The site on this UPF0033 domain-containing protein, from an unclassified Nitrospirota bacterium, poses a mixed chemical problem. A helix presents methionine, valine and leucine beside a strand and loop bearing charges and backbone polar groups, so a binder must cover the greasy surface without stranding its polar neighbours.

Target sequence: MRLDVKPDATVDTRGTYCPMPIVLAKQAIEKLAEGSVLQVFSDDDGVLKDFPDWCARTGHEYLGTVEEDGEYRSLIRRR

Starting nanobody: EVQLVESGGGVVQPGGSLRLSCVASRIISDDDWRAWYRQTPGNQRDWLATILDDGDTYYADSVKGRFTVSRDNAKNTVYLQMNSLRPEDTALYYCRDHWNGYWGQGTLVTVSS

Predicted starting complex, target first:
Amino acid sequence: MRLDVKPDATVDTRGTYCPMPIVLAKQAIEKLAEGSVLQVFSDDDGVLKDFPDWCARTGHEYLGTVEEDGEYRSLIRRR
Amino acid sequence: EVQLVESGGGVVQPGGSLRLSCVASRIISDDDWRAWYRQTPGNQRDWLATILDDGDTYYADSVKGRFTVSRDNAKNTVYLQMNSLRPEDTALYYCRDHWNGYWGQGTLVTVSS
């Protein structure tokens, strides 16, 4: 489990829905240097599919998602 | 710490317009991603619109074409222009910062005959 990696930036997308979590995560990660870790908060369960799919398409590293009480915390490393 | 203060709410008839303001307590030039949400009693806050620091805008389908988000960086203020208001737009309207998760206190909009 790589979810103990300290994030370099955090963006909160809770209350939004598809496609906004991806839109905000994409815009945020593009502001970061290669190798940086972005933490994304969300509450749209679509992210469980959309973040790994987006990372596979773009080459970013999907580190995983933790769910607690219907909210999600995802870590993504810019490549 | 950033504090967000909404204003501009009030009572308006259906078909009317209002402009809401969200003032931030200090200038946030590089990572100022502000959004508008609204909430009715017993429901979650619904996302309405987001404006990024570069001016790009995004809208929920329910308000696209009727609501416009804009910014005035000199005043550290984000606006929500609401046109063609309907009774279902009655809600407490909140401003938020996506980067730090701060919320304002809300401003009430009532659309009623």
């Amino acid at each position: 489990m790589r979810l103990d990696v300290k994030p370099d930036a955090t963006v909160d997308t809770r209350g939004t829905y598809c496609p906004m979590p991806i839109v905000l995560a994409k815009q945020a990660i593009e502001k970061l240097a290669e190798g940086s870790v972005l933490q994304v908060f969300s509450d749209d369960d679509g992210v469980l599919k959309d973040f790994p799919d987006w990372c596979a398409r773009t080459g970013h590293e999907y580190l995983g998602t933790v769910e607690e009480d219907g909210e999600y915390r995802s870590l993504i490393r810019r490549r | 710490e950033v504090q967000l203060v909404e204003s501009g709410g009030g009572v308006v008839q259906p078909g009317g317009s209002l402009r809401l303001s969200c003032v931030a307590s200090r200038i946030i030039s590089d990572d100022d991603w502000r959004a508008w949400y609204r909430q009715t009693p017993g429901n979650q806050r619904d996302w309405l619109a987001t404006i990024l620091d570069d001016g790009d805008t995004y809208y929920a389908d329910s308000v696209k074409g009727r609501f416009t988000v804009s910014r005035d960086n000199a005043k550290n203020t984000v606006y929500l222009q609401m046109n063609s208001l309907r009774p279902e737009d009655t809600a407490l309207y909140y401003c938020r910062d996506h980067w730090n998760g701060y919320w304002g206190q809300g401003t009430l909009v009532t659309v009623s005959s």

All structures and outcomes here are computed, and none has been checked by experiment. Numbering is sequential along each chain, with no antibody scheme, and substitutions are always in the binder. The baseline is the best design so far.

## Candidate 1

D56N and Y58H alter CDR2, where D56 has no steady partner and Y58 rests on the target's M20 and V23. The pair is far inferior by the score, with no reliable pose. A smaller, more polar ring may cover that hydrophobic patch poorly.

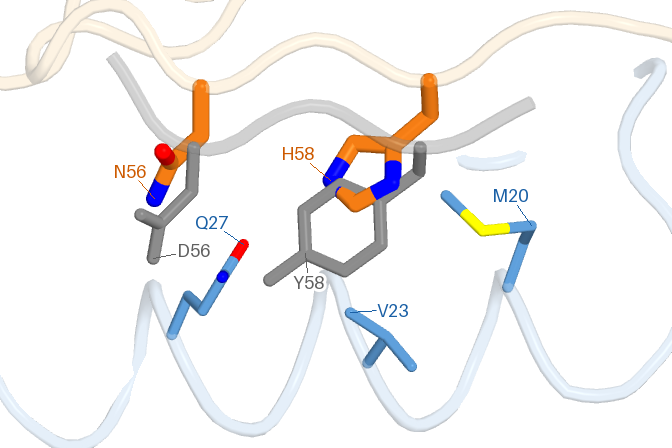
Y58H and D56N near target M20, V23 and Q27, with old side chains gray, new ones orange and target residues blue. Each close-up shows one of several predicted models, with close polar atoms joined by dashes; the text goes by what most predictions agree on, which may be fewer bonds.

## Candidate 2

D32G, W33F, L52D and H98F span all three CDRs. D32 makes no stable contact, W33 covers target V11, L24, Q27, A28 and K31, and L52 meets target Q27. H98 touches target L24 and hydrogen-bonds to the D12 backbone. By the score, the result is far inferior. Its placement is uncertain, so no single cause emerges.

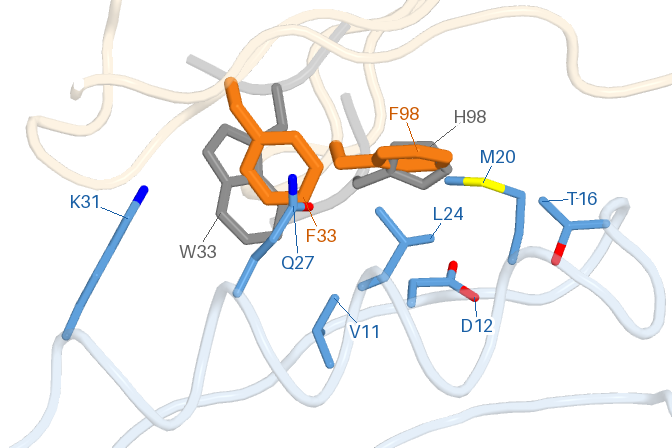
W33F and H98F near target V11, D12, L24 and Q27.

## Candidate 3

D30G removes a CDR1 side chain that grazes target K31, while T50D replaces a CDR2 threonine lying against target M20. This candidate scores as far inferior and has no dependable pose. Burying a carboxylate against methionine is plausibly costly.

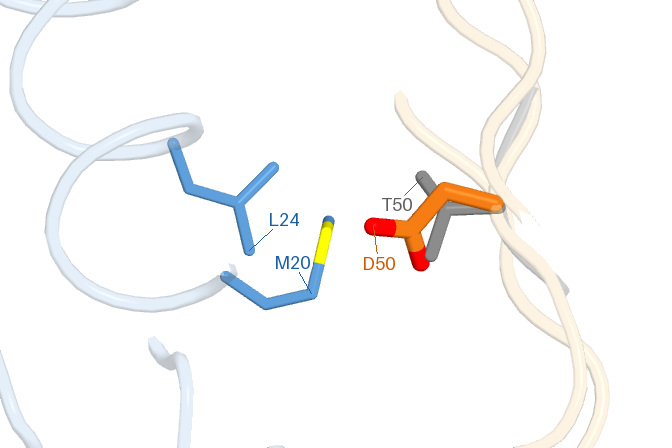
T50D, overlaid on the baseline pose, near target M20 and L24.

## Candidate 4

W33N and Y58M replace two aromatics on the target helix. R96N removes a CDR3 arginine that salt-bridges target D12 and bonds to the backbone of target R14, close to its like charge. The combination proves far inferior by the score. New contacts are unresolved, though lost aromatic packing may contribute.

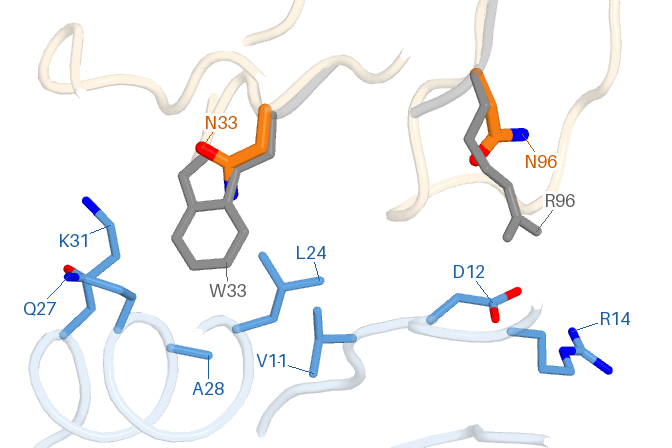
W33N and R96N, overlaid on the baseline pose, near target D12, R14, L24 and Q27.

## Candidate 5

W33F and L52I change residues on the target helix, T57I a CDR2 residue without steady contact, and H98Q the backbone partner of target D12. The score marks this set as inferior. The pose is too uncertain to say why.

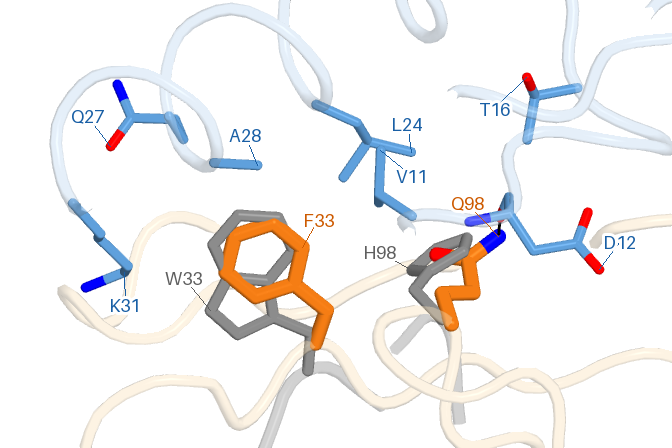
W33F and H98Q near target V11, D12, L24 and A28.

## Candidate 6

T50Q and Y58L alter two contacts with target M20, and R96E reverses the charge paired with target D12. The candidate is far inferior by the score. No clear pose emerges, but repulsion between the carboxylates is a reasonable suspect.

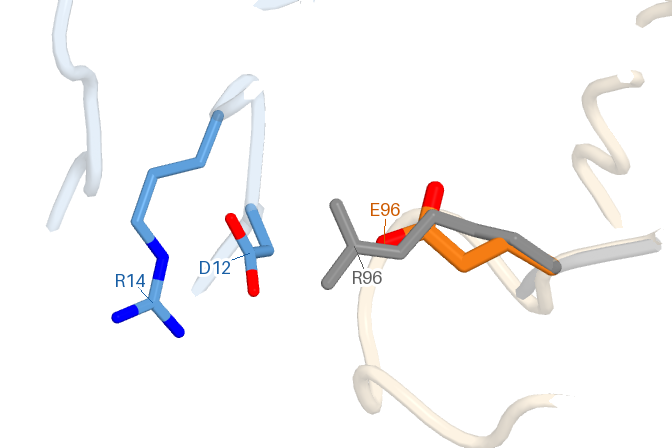
R96E, overlaid on the baseline pose, near target D12 and R14.

## Candidate 7

W33Y exchanges the ring lying across the target helix, and R96T shortens the salt-bridge partner of target D12. Together they are inferior by the score. Without a trustworthy placement, neither effect can be traced.

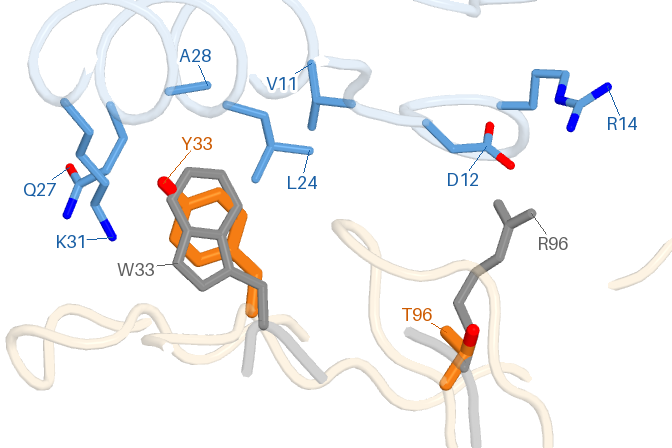
W33Y and R96T near target D12, R14, L24 and Q27.

## Candidate 8

D31N changes a CDR1 residue brushing target K31, and G55D a CDR2 glycine with no regular partner. W33F shrinks the ring on the target helix, while H98W enlarges the one by target D12 and L24. By the score this is far inferior, and the unsettled pose offers no explanation.

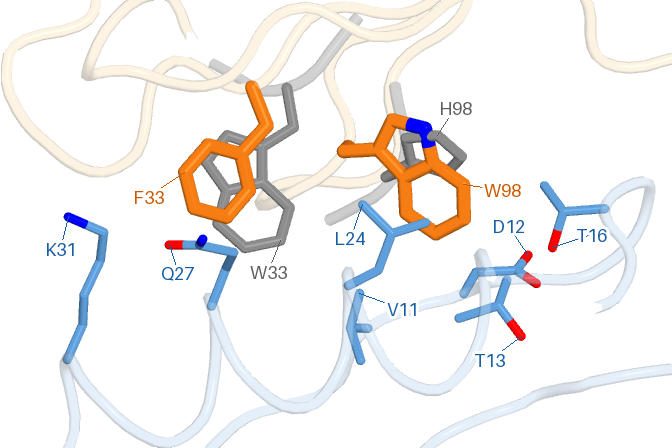
H98W and W33F near target D12, T13, T16 and L24.

## Candidate 9

L52I, against target Q27, accompanies R96H, H98Q and G101L in CDR3. Those three surround target D12: R96 pairs with its charge, H98 bonds to its backbone and G101 just reaches it. The result is far superior by the score, and all four substitutions enter the baseline.

I52 still meets target Q27. H96 hydrogen-bonds to target D12, Q98 keeps the backbone bonds, and L101 packs against the same aspartate. Binder W99 gains target V11, while framework Y37 and W47 lose packing on target G15 and Y17, respectively. Leucine's added surface and less positive charge near target R14 may outweigh the lost salt bridge, though neither is isolated.

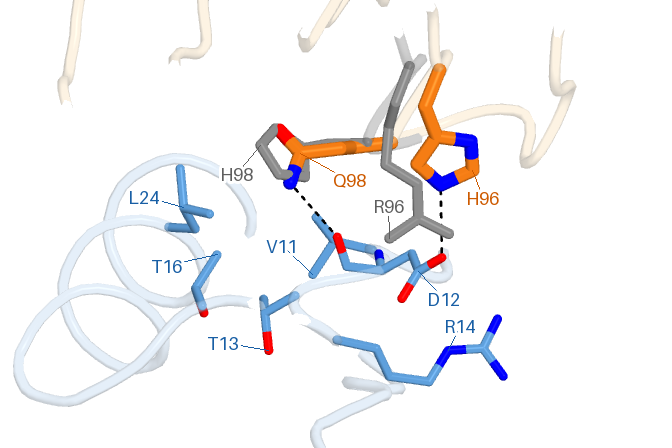
H98Q and R96H near target D12, R14 and L24.

## Candidate 10

H96R and L101G restore the original residues at two contacts with target D12. They come with W33F, on the target helix, and G55D, at a position lacking steady contact. The score puts this candidate as far inferior. Its pose is unreliable, but the drop fits a useful role for the reverted positions.

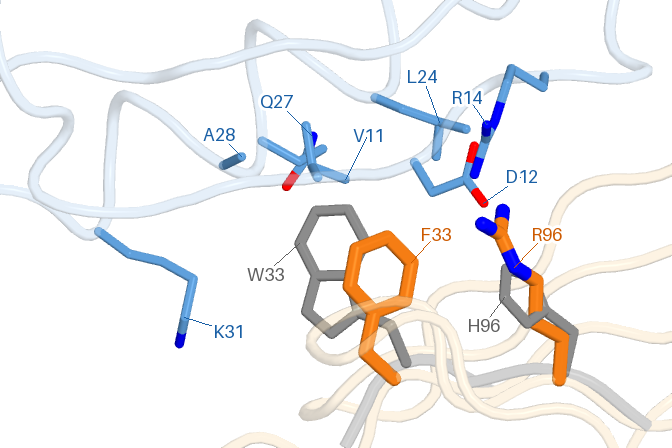
W33F and H96R, overlaid on the baseline pose, near target V11, D12, R14 and L24.

## Candidate 11

W33V trims the side chain covering target V11, L24, Q27 and A28, and H96Y replaces a hydrogen-bond partner of target D12. W99F shrinks the CDR3 ring on target A9, V11, A28 and K31. Superior by the score, this trio is carried forward.

V33 only skims the helix, but Y96 both bonds to and packs against target D12, and F99 covers target V11, Q27, A28 and K31. Binder W47, T50 and L101 pick up target Y17, M20 and T10, respectively. These gains may offset the smaller residue at 33.

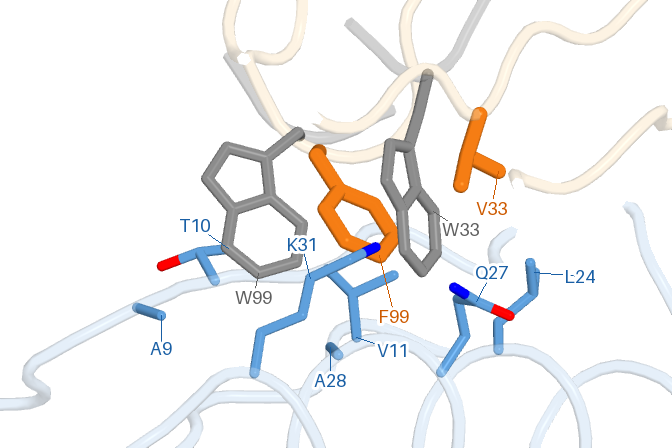
W99F and W33V near target V11, L24, Q27, A28 and K31.

## Candidate 12

V33F enlarges the residue skimming target L24 and Q27, and I52L restores leucine against target Q27. The pair is superior by the score and joins the baseline.

F33 reaches target V11, Q27, A28 and K31, while L52 keeps the same partner. Binder F99 trades target V11 for A9, and binder W47 and T50 lose target G15 and M20, respectively. Better filling between strand and helix is a likely reason, although the two substitutions are not separated.

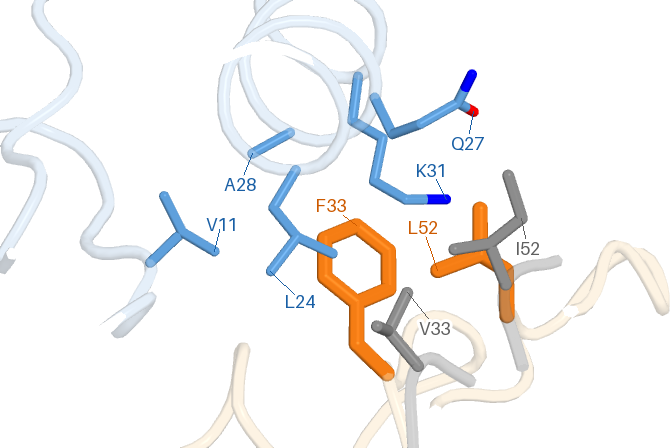
V33F and I52L near target V11, Q27, A28 and K31.

## Candidate 13

F33L removes the ring bridging target V11 and the helix, and L101G removes the side chain on target T10. This scores as far inferior. L33 reaches only target L24 and Q27, and G101 holds no steady contact. Both positions let go of the strand, which probably outweighs new packing elsewhere on target M20, V23 and L24.

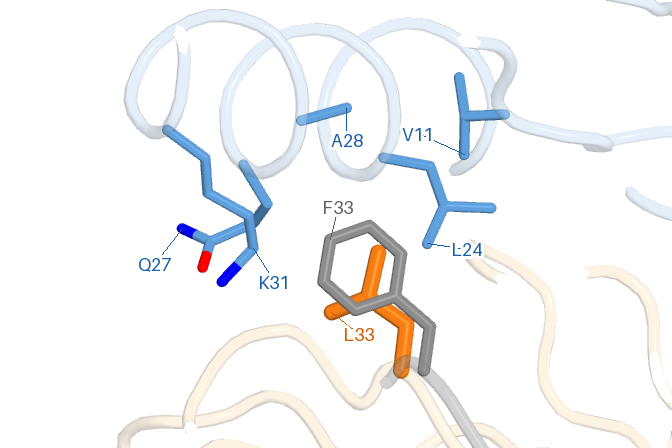
F33L near target V11, L24, Q27, A28 and K31.

## Candidate 14

Y96R and L101G revert the residues lying against target D12 and T10. By the score the reversion is far inferior. Although no pose can be trusted, the result suggests that Y96, L101 or both matter to this baseline.

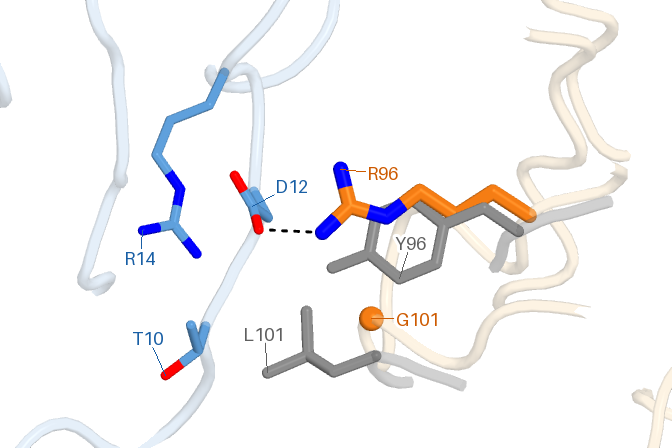
Y96R and L101G near target T10, D12 and R14.

## Candidate 15

Y58G strips the ring from target M20 and V23, and Y96E makes a partner of target D12 acidic. The outcome is far inferior by the score, with the placement unresolved. Lost hydrophobic cover and charge repulsion could both contribute.

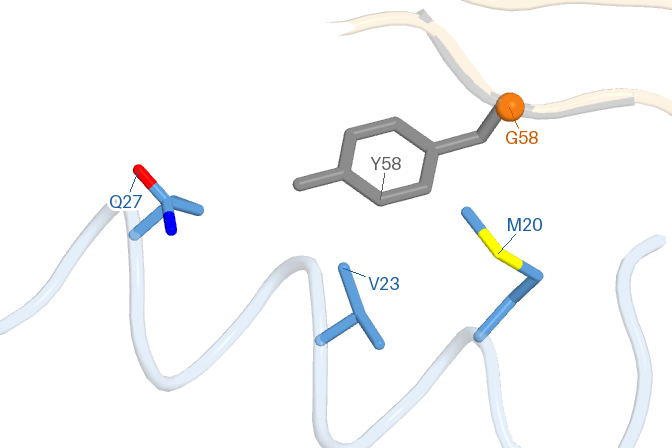
Y58G, overlaid on the baseline pose, near target M20, V23 and Q27.

## Candidate 16

F33W and F99W enlarge the rings sharing target A28 and K31, and Q98F replaces the backbone partner of target D12. The score finds this combination far inferior.

Both tryptophans still pack, and F98 meets target T13, T16 and L24, but its backbone bonds are gone. Y96 exchanges its contacts with target D12 for a bond to that residue's backbone, and binder D53 loses its salt bridge to target K31. The combined bulk may displace these polar partners.

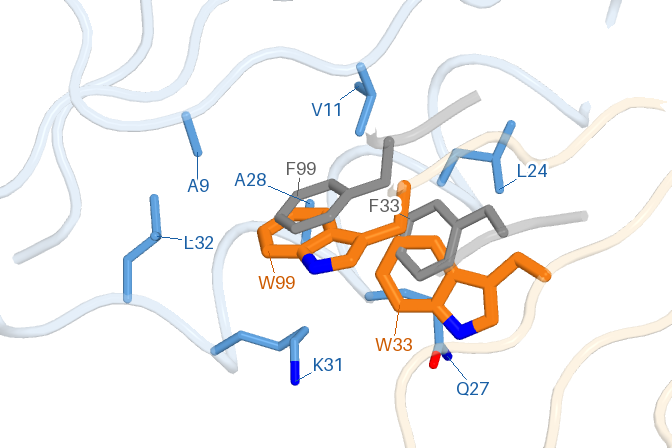
F33W and F99W near target A9, V11, A28 and K31.

## What the predictions favor

The best design is candidate 12, far superior to the start by the score and with a confidently modelled interface. Its net substitutions are W33F, R96Y, H98Q, W99F and G101L.

Final sequence: EVQLVESGGGVVQPGGSLRLSCVASRIISDDDFRAWYRQTPGNQRDWLATILDDGDTYYADSVKGRFTVSRDNAKNTVYLQMNSLRPEDTALYYCYDQFNLYWGQGTLVTVSS

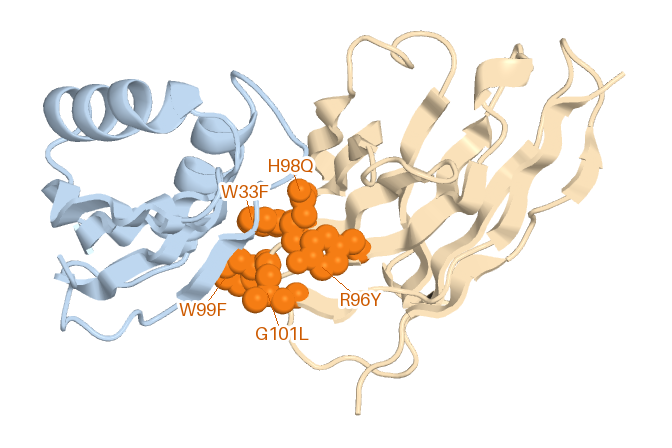
The final complex, with the target pale blue, the binder pale orange and side chains that differ from the start as orange spheres.

The predictions favor a binder that holds the target's strand and helix together. Along the strand, they prefer a neutral, hydrogen-bonding ring at binder 96 against target D12, a residue such as glutamine at 98 that preserves backbone pairing, and leucine at 101 over target T10. Phenylalanines at binder 33 and 99 bridge from strand to helix.

The surrounding contacts are largely inherited. Binder Y58 and W47 cover target M20 with aromatic rings, L52 meets target Q27, Y37 bonds to the target's R14 backbone, and acidic D31 and D53 pair with target K31.

The predictions disfavor designs with acids at binder 50 or 96, large aromatics at 98, loss of tyrosine at 58, or a return to arginine at 96 and glycine at 101. Because the substitutions come in groups, each preference remains an inference.